The binder, an 88-residue helical minibinder, covers a patch of bacterial acylphosphatase made up of a glycine-containing loop, the helix that follows it, and neighboring strands and loops. This surface offers a mix of exposed backbone, aromatic rings and positively charged side chains.

Target sequence: MLKKQFVVYGIVQGVGFRYFTWKKATEIGLNGIVKNQRDGSVYILAEGSASQIDSFRDWLSHGPPSARVDRVEENDYSGTHSFGLFSVEH

Starting binder: MELSESDKEIIRRLLSSDDEEIRLWIREGVPDFIADVDELRERIEEYRETKPEDEVERFARRRLRRLFRNFRRQLRSIRRRLLRRQQQ

Predicted structure:
């Protein structure tokens, strides 16, 4: 099981991005969270298999039609927190 | 900018649907939209603290219009799904 964090830049707040990310992550079967950050980006923590993470990364490169994804930063998550179902944080 | 009474009435009709996709959107999508509206309104007020009123108005109008347009797109998709299910 891998734990990855993503920071998504672009026109990604106020366009339903968190809902569609949650929907996609749940469809794939990932655990984790998605939340808006104060700088206008979206933070995502995803926990799952390598293939689940790969599928999610592919989707994140474009996002939902309502958003414009300019850049995605991906890093390993080094924390010890275990997540249940994928959730939206407000 | 606010949801129209027509939009609210459509959402109320969807509440009785037994379709899983429609129920999911009602339970998760609509509250997410409400949160987006609240967060954007807070950001507009923060913007107002440092910017001239005309810049604030342009920022607010553009962002709110985009937010509501995207929600209405979702609503149309869900309505289309409801109609397709009723034909079956």
């Amino acid at each position: 099981m891998l734990k990855k964090q993503f920071v998504v830049y672009g026109i990604v707040q106020g366009v339903g991005f968190r809902y569609f990310t949650w929907k996609k992550a749940t469809e794939i079967g990932l655990n984790g969270i998605v939340k808006n950050q104060r700088d206008g980006s979206v933070y995502i923590l995803a926990e799952g298999s390598a293939s689940q993470i790969d599928s999610f990364r592919d989707w994140l490169s474009h996002g939902p039609p309502s958003a414009r994804v300019d850049r995605v930063e991906e890093n390993d998550y080094s924390g010890t927190h275990s997540f249940g179902l994928f959730s939206v944080e407000h | 900018m606010e949801l129209s009474e027509s939009d609210k009435e459509i959402i109320r009709r969807l509440l009785s649907s037994d379709d899983e996709e429609i129920r999911l959107w009602i339970r998760e999508g609509v509250p997410d939209f409400i949160a987006d509206v609240d967060e954007l309104r807070e950001r507009i007020e923060e913007y107002r603290e440092t910017k001239p009123e005309d810049e604030v108005e342009r920022f607010a109008r553009r962002r709110l219009r985009r937010l509501f347009r995207n929600f209405r797109r979702q609503l149309r998709s869900i309505r289309r799904r409801l109609l397709r299910r009723q034909q079956q």

At the start, the binder's second helix lies across target R18, Y19, W22 and K23, while its third helix meets target I11, G14, V15, F20 and S66. All structures and changes in binding described here are computed, and none was checked by measurement. Each step edits the template, meaning the best design so far, and is compared with it. Edited positions always belong to the binder.

## Step 1: position 25

W25->D comes out far behind in the prediction. The tryptophan rests against target Y19, and with aspartate there the model cannot place the binder reliably. Aspartate offers much less surface to an aromatic ring, and this template apparently has nothing to make up the loss. The starting design stays.

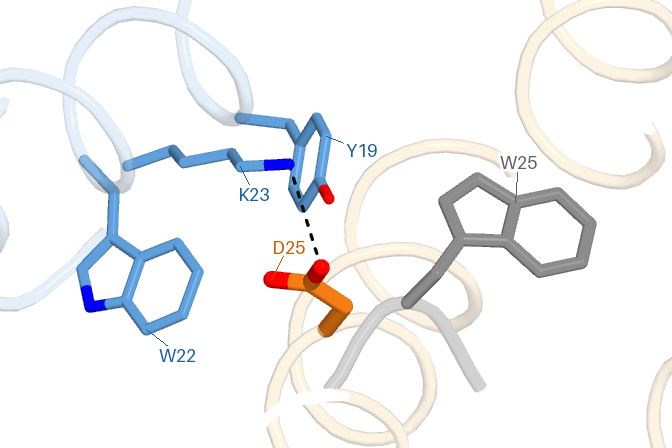
W25->D near target Y19, W22 and K23, with the old side chain in gray, the new one in orange and target residues in blue. The close-ups each come from a single predicted structure, whose polar contacts are dashed; the text counts only contacts that most of the models share.

## Step 2: position 35

With A35->Y, the design falls far behind in the prediction and is dropped. The small alanine sits against target H90, whereas the tyrosine variant has no dependable binding mode. A plausible reading is that a large ring does not fit between this helix and the target.

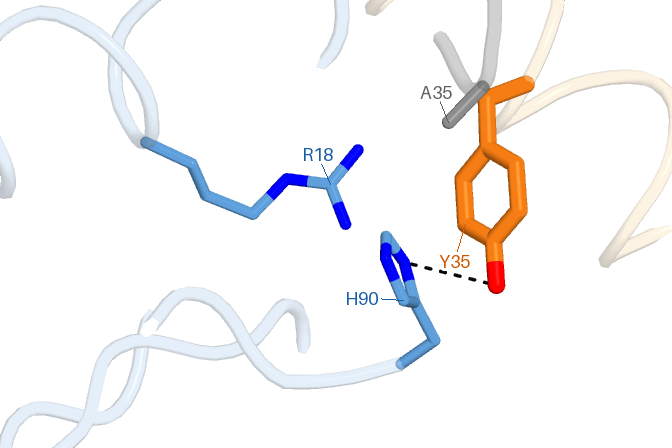
A35->Y beside target R18 and H90.

## Step 3: position 28

E28->H comes out far ahead in the prediction and becomes the template. Glutamate and histidine both lie against target Y19 and W22, so a change of partners does not explain the gain. Removing a negative charge from beside these rings may matter more than anything histidine adds.

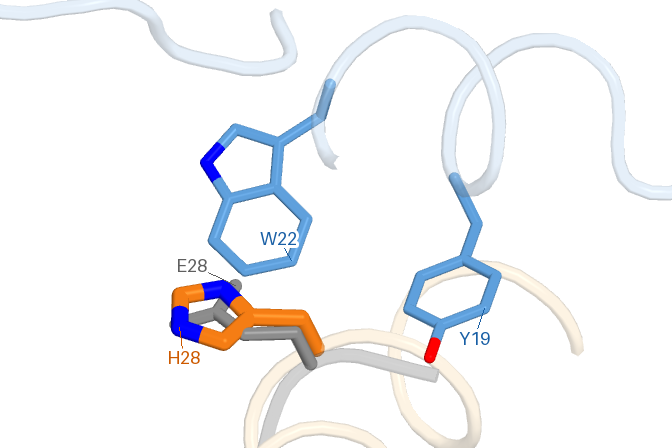
E28->H next to target Y19 and W22.

## Step 4: positions 28, 35, 36 and 43

H28->G/A35->S/D36->S/R43->E comes out ahead in the prediction, and all four edits carry forward. The binder shifts on the target. G28 only grazes target G16 and Y19, giving up the histidine's packing. S35 hydrogen-bonds to target R18, where alanine had leaned on H90. S36 exchanges the aspartate's salt bridge with target R18 for hydrogen bonds to R18, N36 and the G14 backbone. Position 43 trades a hydrogen bond to target Q13 for contact with R38.

Elsewhere, binder W25 and D32 leave target Y19, and binder E21 loses its salt bridge to K23. D32 now hydrogen-bonds to the backbone of target V15 and G16. Smaller side chains may let the helix settle closer to that loop, but no single edit can take the credit.

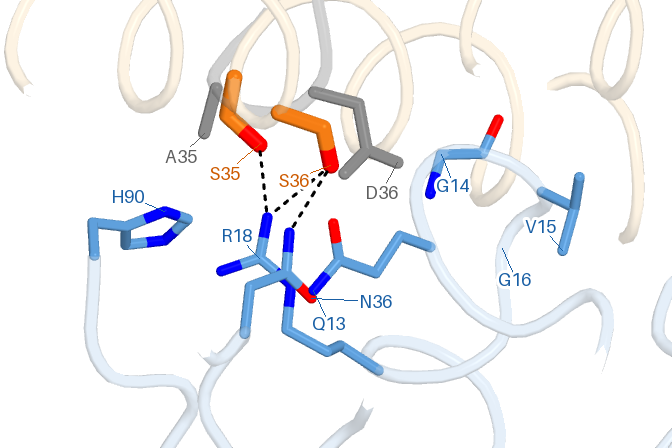
D36->S and A35->S among target G14, R18, N36 and H90.

## Step 5: positions 24 and 59

The prediction puts L24->E/F59->Y ahead, making it the template. L24 only brushes target Y19 and F20, while E24 lies along F20 and K23 and forms a salt bridge with the lysine. Position 59 has no lasting target contact as either residue. The new charge pair is the more obvious explanation, although the edits are not tested separately.

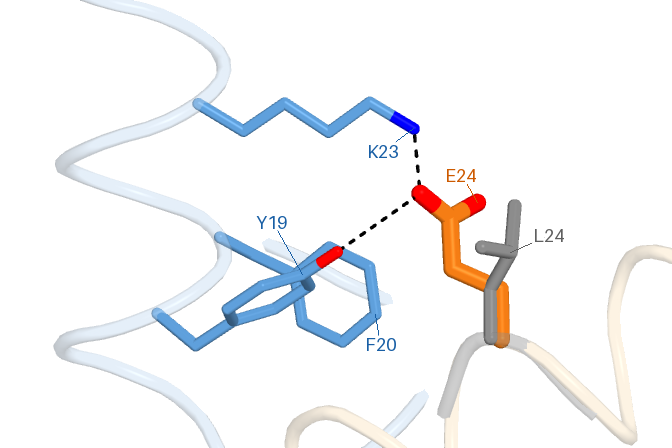
L24->E near target Y19, F20 and K23.

## Step 6: position 71

F71->T lands far behind in the prediction and is not kept. The phenylalanine just skims target G14 and V15. Threonine makes a hydrogen bond to the G14 backbone, but binder S36 loses its own bond to that backbone. This swap hardly accounts for so large a drop, so the ring may also be supporting the binder's own helix packing.

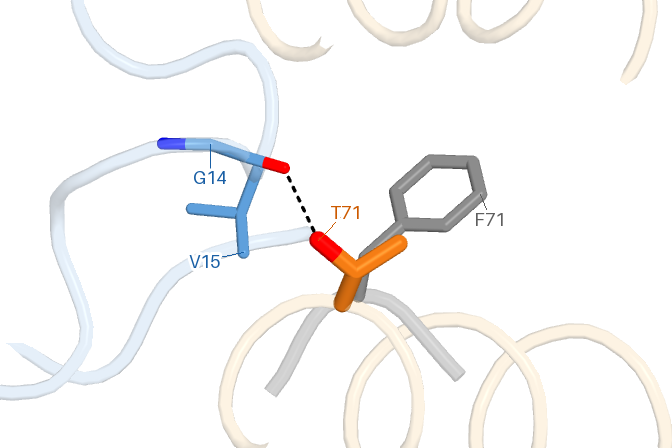
F71->T beside target G14 and V15.

## Step 7: positions 18 and 25

D18->E/W25->D comes out far behind in the prediction, leaving the template unchanged. Binder D18 is in a loop with no regular target contact. W25 by now packs against target F20 and S66 and hydrogen-bonds to S66 and the V15 backbone. The variant cannot be placed with confidence, probably because the space the tryptophan fills is left empty.

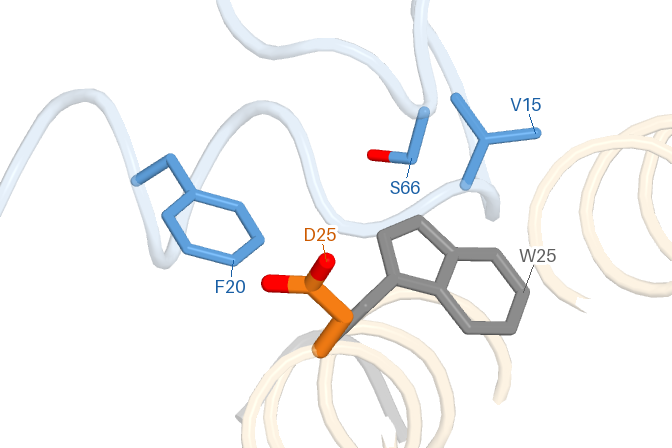
W25->D near target V15, F20 and S66, with the variant laid onto the earlier design's pose.

## Step 8: positions 74 and 81

Q74->R/R81->L comes out about level in the prediction, so the template stands. Arginine at 74 does what glutamine does, lying against target V15 and S66 and hydrogen-bonding to the S66 backbone. L81 gives up only a glancing contact with target P65. One long polar side chain seems about as useful as the other at 74.

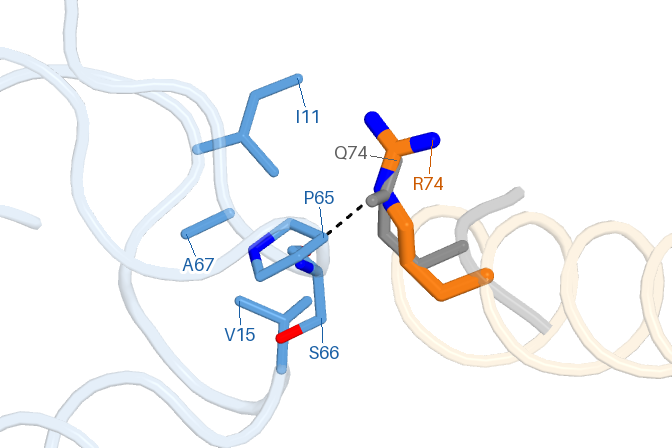
Q74->R near target V15, P65, S66 and A67.

## Step 9: positions 32 and 67

D32->H/L67->T ends up far behind in the prediction, with no reliable placement, and is discarded. D32 hydrogen-bonds to the backbone of target V15, G16 and F17 and forms a salt bridge with R18. Backbone NH groups beside an arginine make a natural site for a carboxylate, which a bulkier, mostly neutral histidine cannot imitate. That is the likelier cause, though L67's packing on target Q13 is disturbed too.

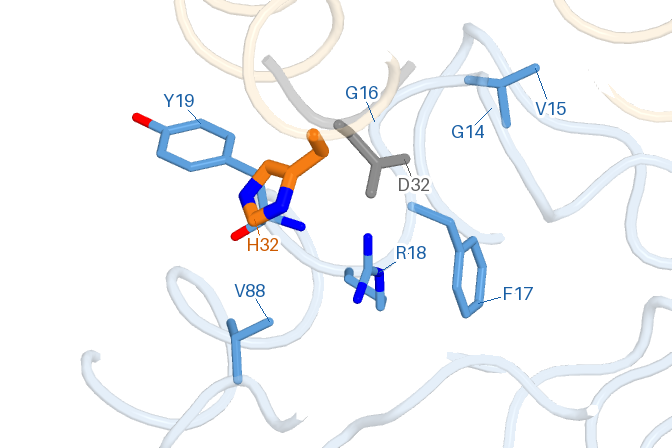
D32->H at target V15, G16, F17 and R18.

## Step 10: positions 24, 35, 36 and 86

In the prediction, E24->F/S35->A/S36->D/Q86->R comes out far behind, and none of it is kept. No trustworthy complex emerges. The edits remove E24's salt bridge to target K23 and both serine hydroxyls that bond to target R18, while Q86 has no steady contact to lose. Alanine and aspartate are the starting residues at 35 and 36 and may not suit the shifted pose, but the blame cannot be divided.

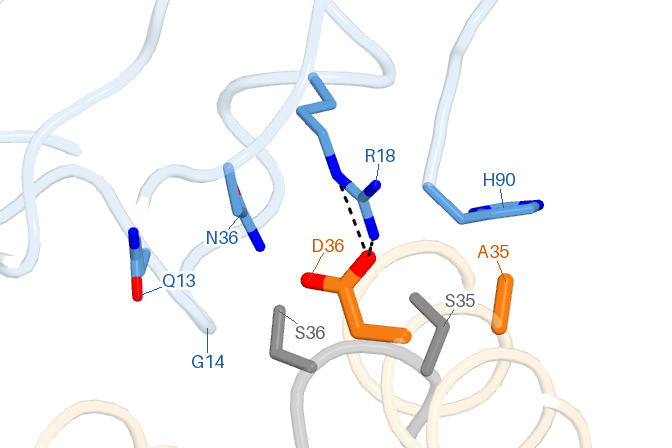
S36->D and S35->A around target G14, R18, N36 and H90.

## Step 11: positions 39 and 67

E39->D/L67->F trails far behind the template in the prediction and is set aside. E39 forms a salt bridge with target R18, and both packs against and hydrogen-bonds to H90. Aspartate, one carbon shorter, hardly reaches either. F67 still contacts target Q13, as leucine does, while binder R63 and Q74 lose hydrogen bonds to the backbone of target R38 and S66, respectively. Reach appears to matter at 39, though the larger ring at 67 could contribute.

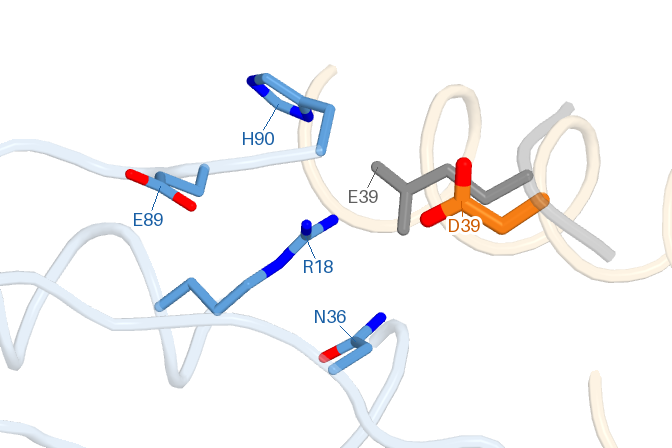
E39->D near target R18, N36 and H90.

## Step 12: positions 25 and 74

W25->D/Q74->F comes out ahead in the prediction and becomes the template. F74 gives up glutamine's hydrogen bond to the target S66 backbone but packs against V15, G16, F20 and S66, much of the surface W25 had covered. D25 lies against target Y19 and F20, hydrogen-bonds to Y19 and forms a salt bridge with K23.

Binder S35 gains contact with target H90, and D32 adds a hydrogen bond from its backbone to R18 while losing the one to V15. Binder E24 no longer packs on target F20 and K23.

Compare steps 1 and 7, where W25->D comes without a new ring. The inference is that F74 takes over the hydrophobic patch from the third helix, freeing position 25 for a polar role. Q74->F is never tested alone, so the gain belongs to the pair.

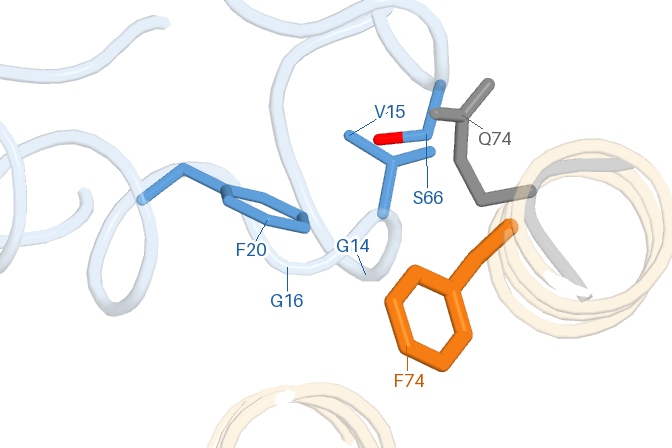
Q74->F against target V15, G16, F20 and S66, with the old binder laid onto the new pose.

## Step 13: positions 15 and 77

L15->A/S77->V is roughly even with the template in the prediction and is not adopted. Binder position 15 makes no lasting target contact. V77 replaces serine's hydrogen bond to the target S66 backbone with added packing on P65, apparently a fair trade. Binder S35 also stops packing on target H90.

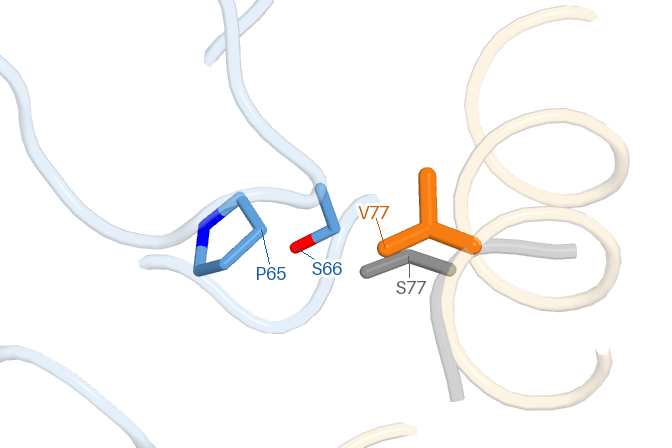
S77->V beside target P65 and S66.

## Step 14: positions 54 and 81

The prediction has D54->E/R81->I neither ahead nor behind, so the template stays. Position 54 does not engage the target, and position 81 merely goes from grazing target F20 to grazing P65. Binder S35 again loses its packing on target H90, at no evident cost.

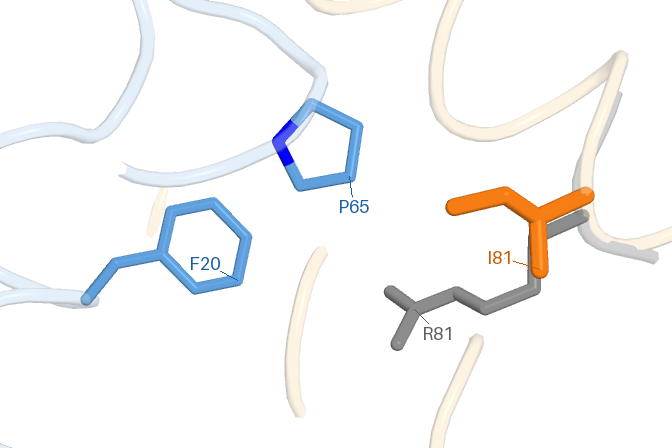
R81->I near target F20 and P65.

## Step 15: positions 47 and 86

Y47->E/Q86->L comes out about level in the prediction and is not carried forward. Neither position holds a target contact before or after. Binder R66 picks up a hydrogen bond to the target G10 backbone and S35's packing on target H90 lapses, with little net effect.

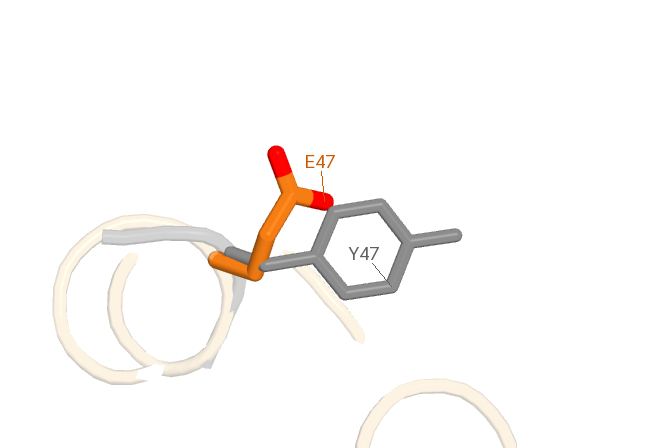
Y47->E, with no target residue close enough to be drawn.

## Step 16: positions 77 and 87

S77->V/Q87->A roughly ties with the template in the prediction and does not replace it. As in step 13, valine packs on target P65 and S66 in place of serine's hydrogen bond, and S35's packing on target H90 goes. Position 87 stays clear of the target.

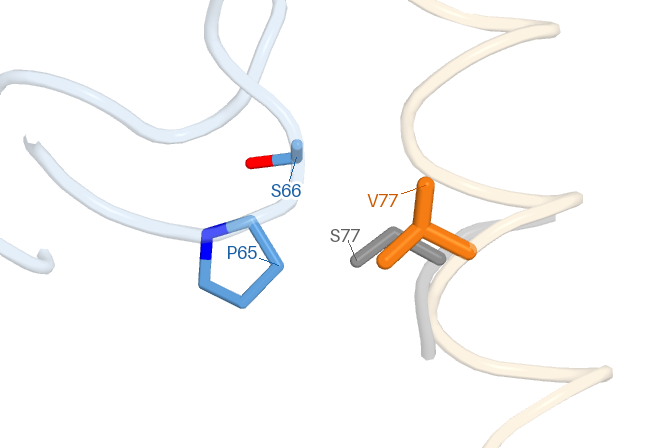
S77->V against target P65 and S66.

## Step 17: positions 4 and 22

With S4->D/I22->V, the prediction is essentially unchanged, and so is the template. Neither binder position touches the target steadily. Binder S35 loses both its packing and its hydrogen bond with target H90, which suggests that this contact is dispensable.

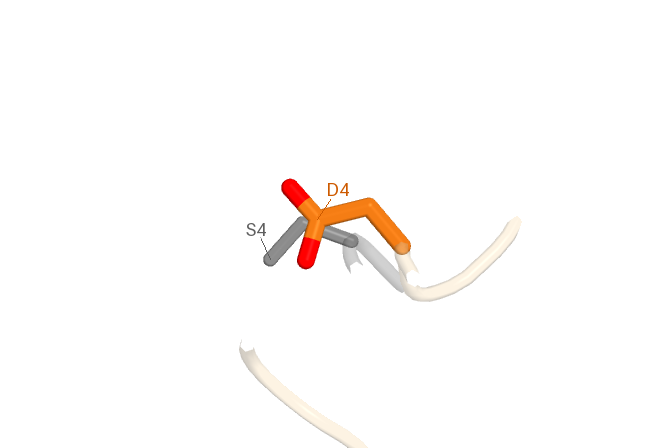
S4->D, with no target residue near enough to show.

## Step 18: positions 39 and 70

E39->Q/N70->W comes out far behind in the prediction and is not kept. Q39 retains the hydrogen bond to target N36 but loses the salt bridge to R18 and the packing on H90. N70 hydrogen-bonds to the target Q13 backbone and lies against G14 and V15, whereas W70 bonds to the V15 backbone and covers V15 and G16.

The binder shifts. Its R66, L67 and F74 gain contacts with target V15, G14 and Y19, respectively, but D32 loses its hold on G16 and D25 leaves F20. The tryptophan may crowd D32 off the loop, the missing charge at 39 may loosen the helix, or both.

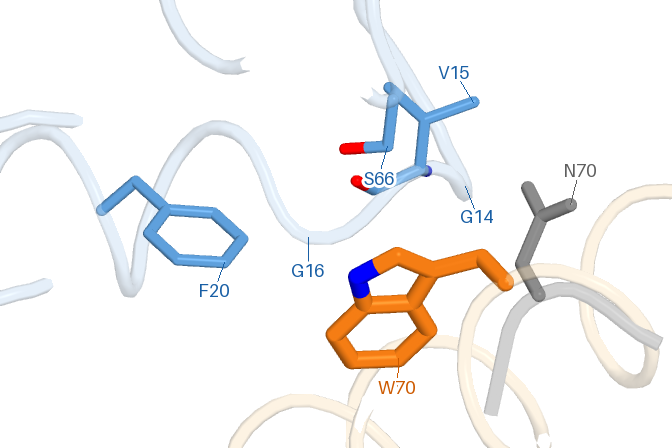
N70->W near target G14, V15 and G16, with the old binder laid onto the new pose.

## What this target wants

The best design is the step 12 template. It carries L24->E/W25->D/E28->G/A35->S/D36->S/R43->E/F59->Y/Q74->F and comes out far ahead of the start in the prediction, with a confidently modelled interface.

Final binder: MELSESDKEIIRRLLSSDDEEIREDIRGGVPDFISSVDELREEIEEYRETKPEDEVERYARRRLRRLFRNFRRFLRSIRRRLLRRQQQ

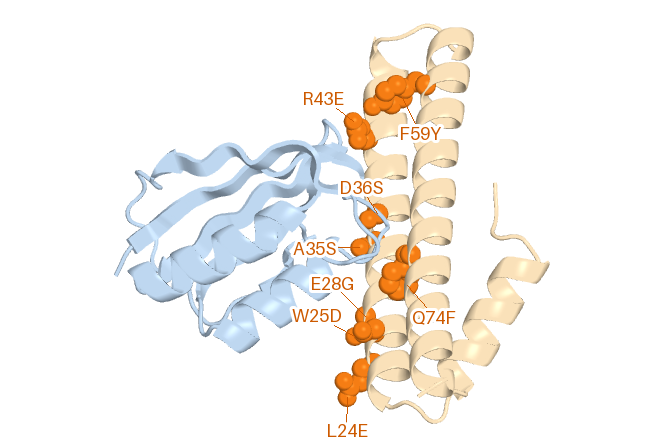
The whole final complex, with the target in pale blue, the binder in pale orange and side chains that differ from the start as orange spheres.

The predictions favor a polar cluster around target R18: aspartate at binder position 32 against the loop backbone, small serines at 35 and 36, and a full-length glutamate at 39. They also favor an aromatic ring on the patch around target V15, F20 and S66. Binder F74 supplies it, paired with D25 facing target Y19 and K23.

At the edges, binder E21 pairs with target K23, and E43 and E46 meet R38. On the third helix, L67 and N70 follow the target's Q13 to V15 loop, while R73 and S77 hydrogen-bond to the backbone around S66. Position 77 also accepts valine, and edits toward the binder's ends make little predicted difference.

The predictions argue against a large ring at 35, the original glutamate at 28, threonine in place of F71, and removing W25 without another ring to cover its patch. Histidine at 32, a shorter or uncharged residue at 39 and tryptophan at 70 also look best avoided, though each appears only alongside another edit.